Scientist: Our target is a hemerythrin-like domain-containing protein from Clostridium, and the site is a mostly helical surface mixing charged, polar and hydrophobic residues.

The target sequence is: MLGLFTDRLLICVDKIDEQHIKLFNAIEQFREACNDRDWDEVIRVFNFLKVYFENHFKDEEEYMVKYMYSGYEEHKAEHNLFLRKIYAFDSVLKMNYISITKIMEMNEFFTENFVMHLSEVDSKLGVFLNDKL

The starting antibody Fv is: VH: QVQLQQWGAGLLKPSETLSLTCAVYGGSLGGYAWSWIRQPPGKGLEWIGEIRHTGRTKYNPSLKSRVTMSVDTSKNQFSLKVSSVTAADTAVYFCARLDIYDLYLDVWGKGTTVTVSS VL: QSVLTQPPSASGTPGQRVSISCSGSSSKFRGYLVWWYQQLPGTAPKLLIFFNKIRPSGVPDRFSGSKSGTSASLAISGLRSEDEADYYCAARYSLGSGGVFGTGTKVTVL

Folding the sequences together gives this model.
Amino acid sequence: MLGLFTDRLLICVDKIDEQHIKLFNAIEQFREACNDRDWDEVIRVFNFLKVYFENHFKDEEEYMVKYMYSGYEEHKAEHNLFLRKIYAFDSVLKMNYISITKIMEMNEFFTENFVMHLSEVDSKLGVFLNDKL
Amino acid sequence: QVQLQQWGAGLLKPSETLSLTCAVYGGSLGGYAWSWIRQPPGKGLEWIGEIRHTGRTKYNPSLKSRVTMSVDTSKNQFSLKVSSVTAADTAVYFCARLDIYDLYLDVWGKGTTVTVSS
Amino acid sequence: QSVLTQPPSASGTPGQRVSISCSGSSSKFRGYLVWWYQQLPGTAPKLLIFFNKIRPSGVPDRFSGSKSGTSASLAISGLRSEDEADYYCAARYSLGSGGVFGTGTKVTVL
């Protein structure tokens, strides 16, 4: 399933959908770099993911505030939990030695947690925003 | 500004091996994928394959048994070989850069005409 | 493996709207993302549309893309003589796979 983005993951908000597609592509590139043991590329793609998730979540939150989404606090809490995990992985990548176990944990986190966030959290926001936009 | 320059033998006999090289100027190989695409006379585009600077490849399944791509990071170049050519391999061959986040070919070479004698 | 079928040609007069279809032979095309490329005579292709409908910077807004089910479409509104070119759709079976090009459409401006 990971590495396959389809129309069924779209929430029909163009800016957010573009960002979701880029994130899926970057997650696939992260996985490929890890499989190749290309540590320069792993770090490069991780840094892209970290910054892009920060900006992506900020953009979603701006939509939620602008349109007074009642689910804002719960959705933002999900974003904060996601980012805390990313920052923990950032610290791991700055160590002198990166274990294969930690790399696999990062891959599983990106794939499983992002898809869960899209399907269960962002989909509700998508329904709400399509009524307002 | 990234530019691609490509070269290779333009006239081949059946059963020979086609060999093309593409040099990358104004950028590095890392952070992108690098593709070969061909266009037979009067026909459409056919994707051949793509390669990362690490050597990781993806090939068109219909060509996979005859295609080998390689990369030379010291020269900032990537290459295509197509074995056992026939007249059906006559085409203009393009190299191109693939943006790995948006998955489109954003920089193209000018093309190399390859003719396989019948 | 999938074949992306386009009409071989389309034509219109200046100012008209021309649409080009792109159809997959497989139900899996429903899940594909579509790109559109323009190829002017004697040149390499240029990107017009990515992710079904997004225009990159510098592409005029008279070019638009859409996708529904097993079919995608490129529309050119306000047709101009410089739009005379070959147009190719492209798709990826998955984001981690390679791509496939459509059969191509020659647009003629009458």

How should I read the trials?

Colleague: All structures and binding outcomes here are computational estimates, and none has been measured. H: and L: mark the antibody's heavy and light chains, each numbered sequentially, while target residues have no prefix. Each trial mutates the working design, the best so far, and is compared with it.

Scientist: The first trial is H:I100L, in CDR-H3, where isoleucine rests against Q29. What happens?

Colleague: Predicted affinity falls, and no reliable pose emerges. Leucine only moves a side-chain branch, and the contacts don't explain the loss.

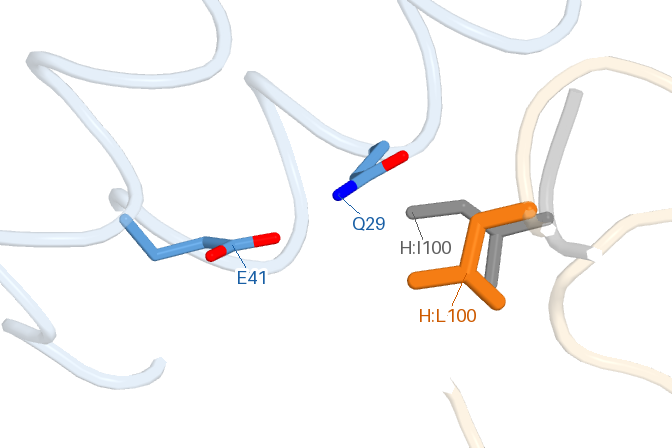
H:I100L near Q29 and E41, with the old side chain gray, the new one orange and target residues blue. Each close-up shows one of several predicted models, with close polar atoms joined by dashes; only those that persist from model to model count as bonds in the text.

Scientist: What about H:L103I/L:G31Q? The leucine contacts N25, while the CDR-L1 glycine grazes F5, T6 and D7.

Colleague: The pair underperforms badly in silico. Its placement is uncertain, and either altered branching or added bulk could be responsible.

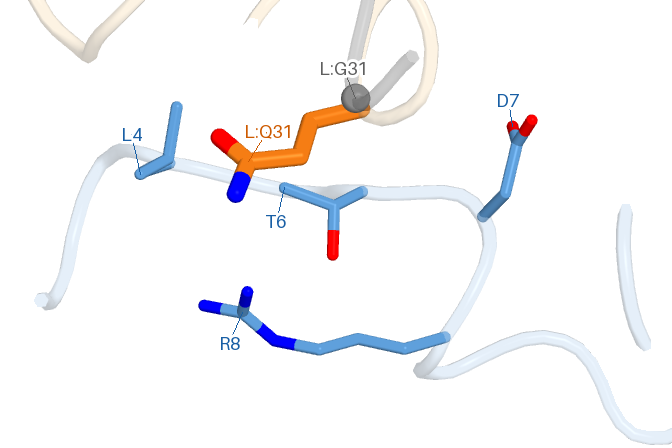
L:G31Q laid onto the earlier design's pose, near L4, T6, D7 and R8.

Scientist: H:I100N/L:G96F replaces the isoleucine against Q29 and a CDR-L3 glycine that brushes E28 and E32. How does it fare?

Colleague: Predicted affinity decreases sharply, with no dependable structure. Asparagine sacrifices hydrophobic surface and phenylalanine demands room, but their effects can't be separated here.

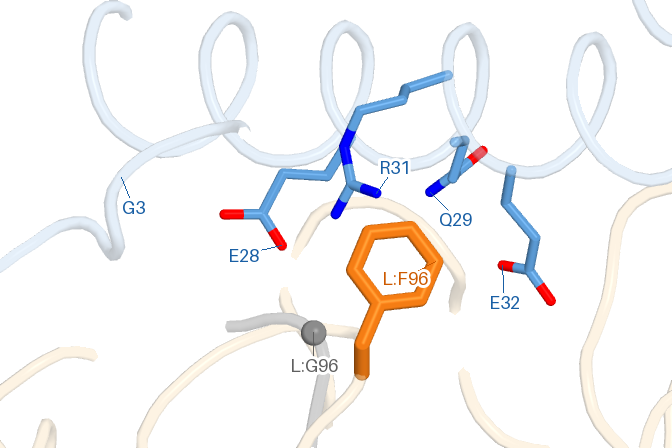
L:G96F with G3, E28, Q29, R31 and E32.

Scientist: In CDR-H3, H:D102 lies against K22 and forms a salt bridge with it. What does H:D102E do?

Colleague: It is predicted to diminish binding greatly, and the new contacts are unresolved. Since the charge is preserved, aspartate's shorter reach or its influence on loop shape probably matters.

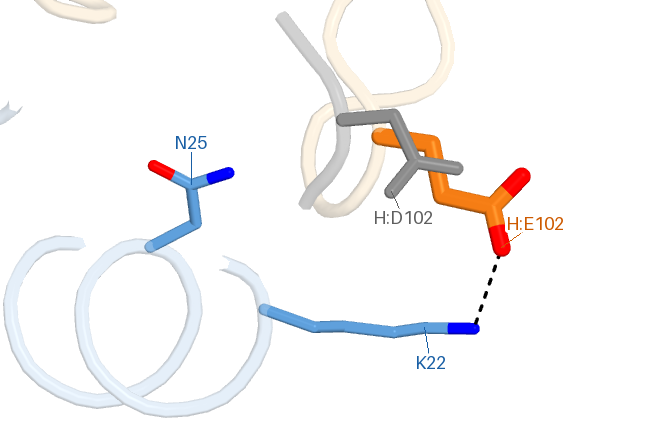
H:D102E beside K22 and N25.

Scientist: And H:R52G/H:I100M? The CDR-H2 arginine hydrogen-bonds to Q29 and pairs with E41, and the isoleucine also touches Q29.

Colleague: Predicted affinity falls steeply, leaving no trustworthy pose. Glycine cannot replace the arginine's side-chain bonds, a plausible cause, though methionine may contribute.

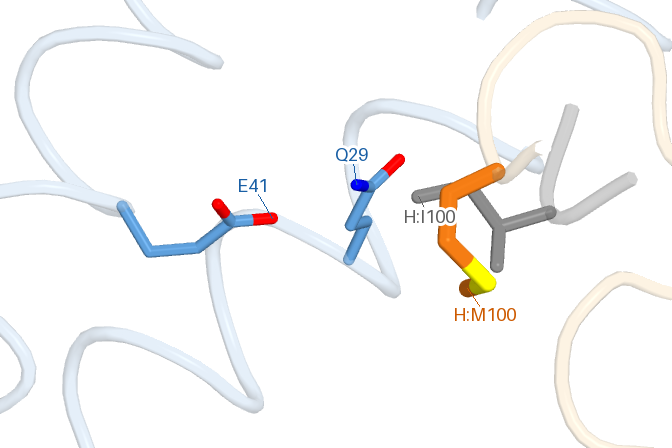
H:I100M with Q29 and E41.

Scientist: In H:G31E/L:L95F, the original CDR-H1 glycine skims E41 and R44, and the CDR-L3 leucine meets N25. What is the result?

Colleague: This variant underperforms in silico and can't be placed reliably. Glutamate might be repelled by E41, or the aromatic ring might fit poorly.

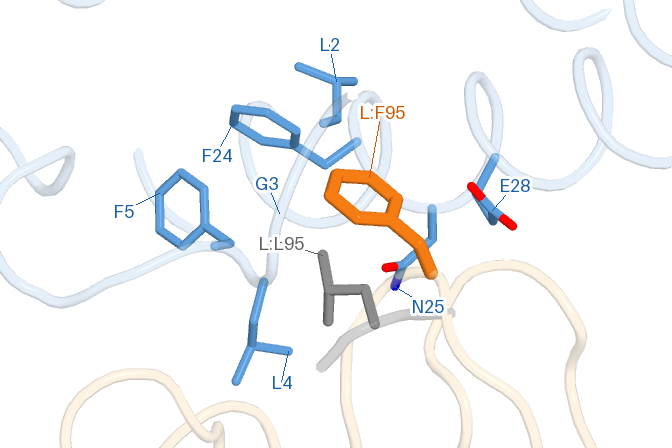
L:L95F among L2, G3, L4, F5, F24, N25 and E28.

Scientist: H:Y101 in CDR-H3 sits against A26 and F48, with a backbone hydrogen bond to N25. What follows from H:Y101G?

Colleague: A large decrease in predicted affinity. There is no convincing pose, but glycine presumably gives up the hydrophobic packing and loosens the loop.

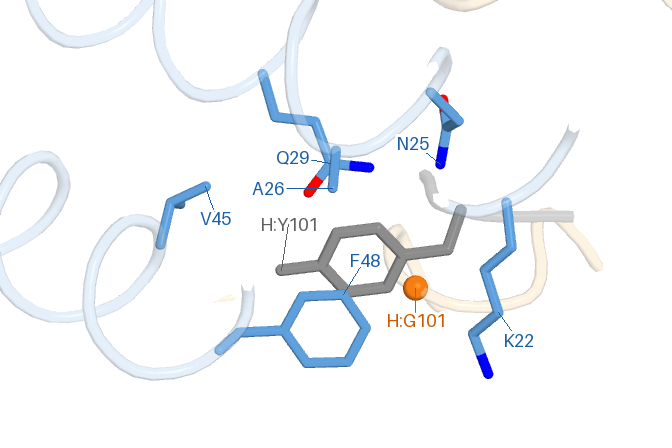
H:Y101G with K22, N25, A26, Q29, V45 and F48.

Scientist: What about L:G96Y alone, at the glycine lightly touching E28 and E32?

Colleague: It underperforms by a wide margin in silico, with unsettled geometry. Both variants with an aromatic here fare poorly, suggesting a need for glycine's small size or backbone freedom.

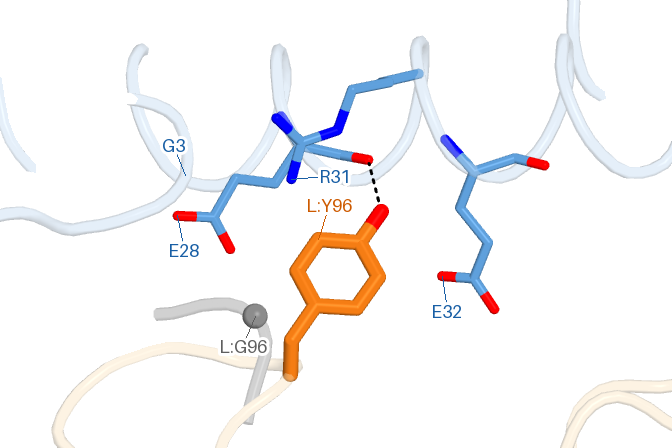
L:G96Y near G3, E28, R31 and E32.

Scientist: Still on the starting sequence, H:R52K changes the arginine that bonds with Q29 and E41. How does lysine compare?

Colleague: Predicted affinity rises, and H:R52K enters the working design. Lysine keeps the hydrogen bond to Q29 but forms its salt bridge with E32 instead of E41. Its shorter side chain and compact charged tip may suit the space between Q29 and E32.

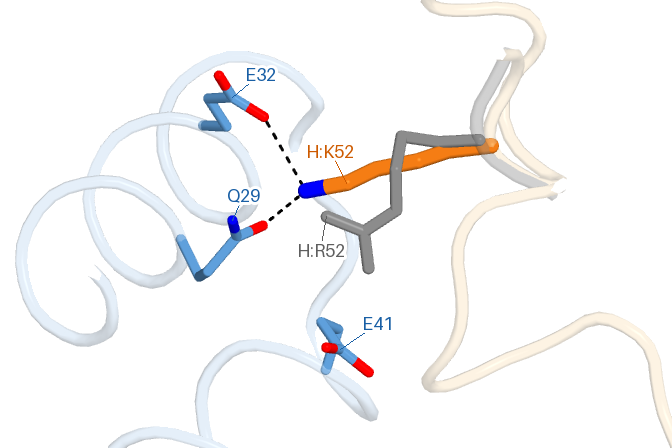
H:R52K with Q29, E32 and E41.

Scientist: Next is H:T54S/H:I100L. The CDR-H2 threonine leans on D38, and the isoleucine on Q29. What happens?

Colleague: The pair is predicted to boost binding, so both mutations carry forward. Serine only grazes D36 and D38, leucine maintains the Q29 contact, and H:Y101 now reaches Q29 too. H:I100L alone underperforms on the starting sequence, so either its effect depends on H:K52 or H:S54, or serine supplies the gain.

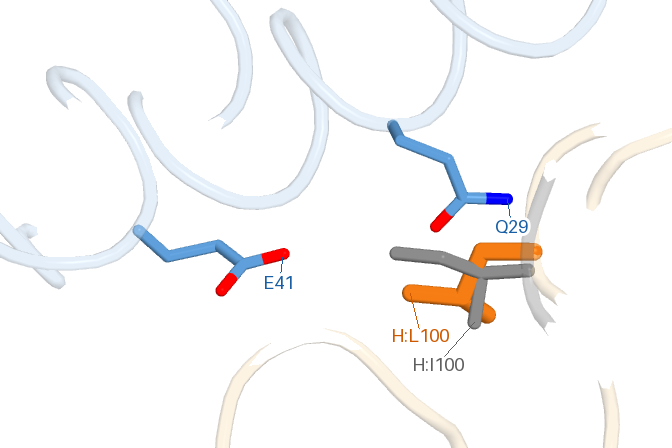
H:I100L beside Q29 and E41.

Scientist: How about H:K52S/H:S54T? The lysine bonds with Q29 and E32, while the serine has just a glancing contact with D36 and D38.

Colleague: Predicted affinity decreases greatly, and no credible pose results. Losing the positive charge near E32 seems a likely cause, although the returning threonine may share the blame.

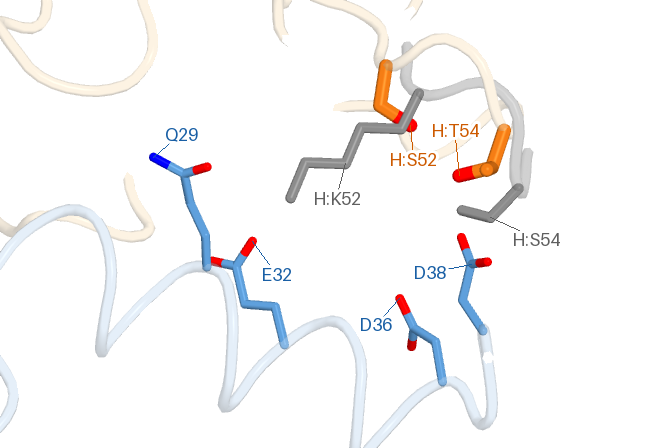
H:K52S/H:S54T with Q29, E32, D36 and D38.

Scientist: And H:K52Y, replacing only that partner of Q29 and E32?

Colleague: It is predicted to diminish binding severely. Tyrosine scarcely reaches Q29, and the salt bridges from both H:K52 and H:K58 to E32 disappear. H:R56 picks up E32 and H:S54 hydrogen-bonds to D36, apparently without compensating. Together with the glycine and serine variants, this suggests the position needs a positive charge.

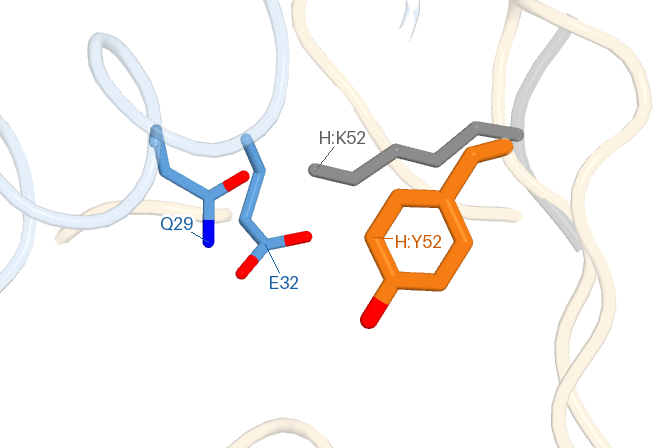
H:K52Y beside Q29 and E32.

Scientist: In the working design, H:Y101 contacts K22, A26, Q29 and F48 and has its backbone bond to N25, while L:L95 now rests on E28. What does H:Y101I/L:L95V do?

Colleague: Predicted affinity is essentially unchanged, so the working design stays. Isoleucine retains those contacts except Q29, and valine shifts to G3 and L4. H:S54 also gains a hydrogen bond to D36, and L:F51 touches K22. A sizeable aliphatic residue can apparently stand in for the tyrosine, at least alongside this valine.

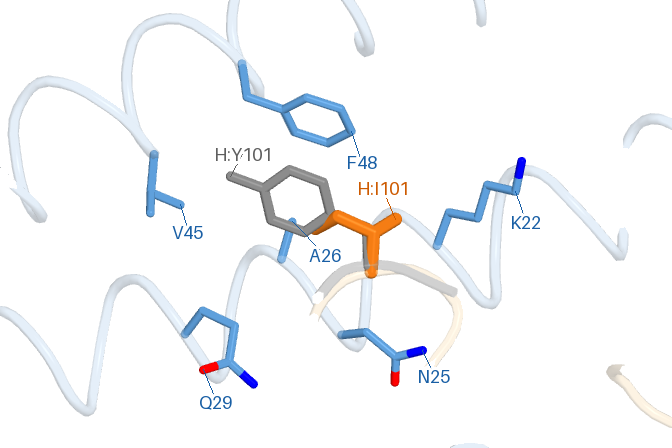
H:Y101I with K22, N25, A26, Q29, V45 and F48.

Scientist: L:F51 in CDR-L2 lies across E18 and I21. What comes of L:F51R?

Colleague: Predicted affinity falls sharply. Arginine still contacts E18 and hydrogen-bonds to its backbone, but leaves I21 and brings positive charge close to K22. Packing of L:I54 against E18 and H:R56 against D36 is also lost, although L:G96 gains a backbone hydrogen bond to E28. Repulsion and lost packing probably outweigh the new bonds.

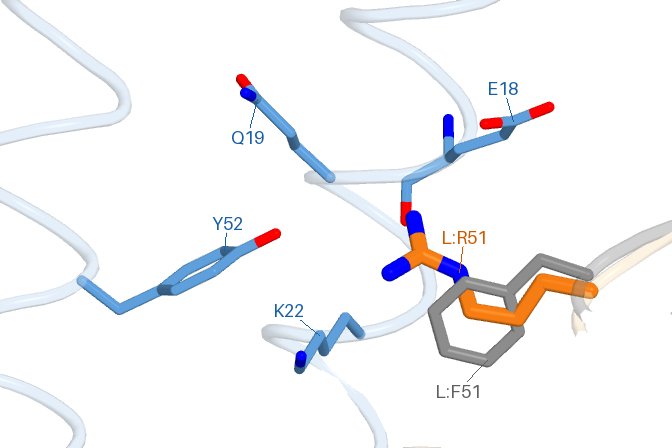
L:F51R, with the old binder laid onto the new pose, near E18, Q19, K22 and Y52.

Scientist: What about H:Y101E/H:D102W? It replaces the tyrosine spanning K22, N25, A26, Q29 and F48, and the aspartate paired with K22.

Colleague: It underperforms heavily in silico, with no reliable arrangement to inspect. Glutamate would put charge beside A26 and F48, and tryptophan cannot make the salt bridge. Either could account for the loss.

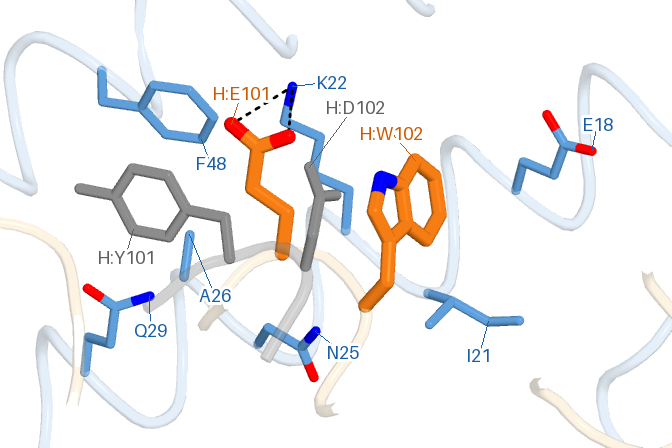
H:Y101E/H:D102W with E18, I21, K22, N25, A26, Q29 and F48.

Scientist: Which design is best overall?

Colleague: The one carrying H:R52K/H:T54S/H:I100L. It far outperforms the start in silico, and its interface is modelled with confidence.

Its sequence is: VH: QVQLQQWGAGLLKPSETLSLTCAVYGGSLGGYAWSWIRQPPGKGLEWIGEIKHSGRTKYNPSLKSRVTMSVDTSKNQFSLKVSSVTAADTAVYFCARLDLYDLYLDVWGKGTTVTVSS VL: QSVLTQPPSASGTPGQRVSISCSGSSSKFRGYLVWWYQQLPGTAPKLLIFFNKIRPSGVPDRFSGSKSGTSASLAISGLRSEDEADYYCAARYSLGSGGVFGTGTKVTVL

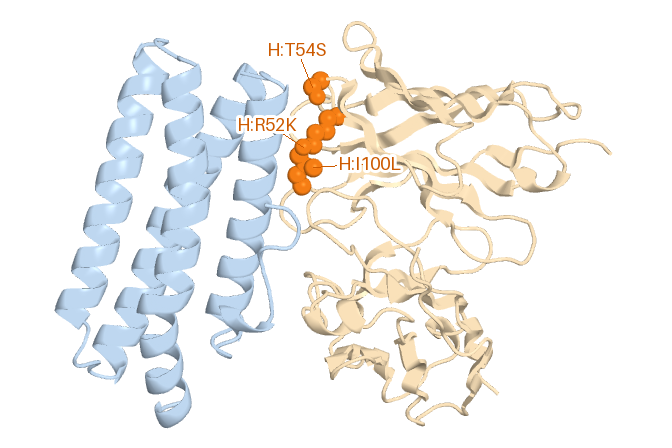
The whole final complex, with the target pale blue, the binder pale orange and side chains that differ from the start as orange spheres.

Scientist: So what does this target want from a binder?

Colleague: The predictions favor positive charges in CDR-H2 facing the acidic patch: H:K52 and H:K58 pair with E32, and H:R56 with D36, while H:H53 hydrogen-bonds to D38. In CDR-H3, they favor a substantial hydrophobic side chain such as H:Y101 over A26 and F48, the short acidic H:D102 against K22, and H:L103 beside N25. H:S54 and H:L100 are supported only as a pair, in the presence of H:K52.

On the light chain, the favored arrangement has hydrophobic L:L33, L:F51 and L:I54 covering I21 and E18, with L:K53 pairing with D14.

The predictions argue against removing the charge of H:K52, stripping away the H:Y101 side chain, lengthening H:D102, replacing L:G96 with an aromatic, or swapping L:F51 for a positive residue near K22. Even conservative mutations need individual attention, since H:R52K increases predicted affinity while H:D102E greatly decreases it.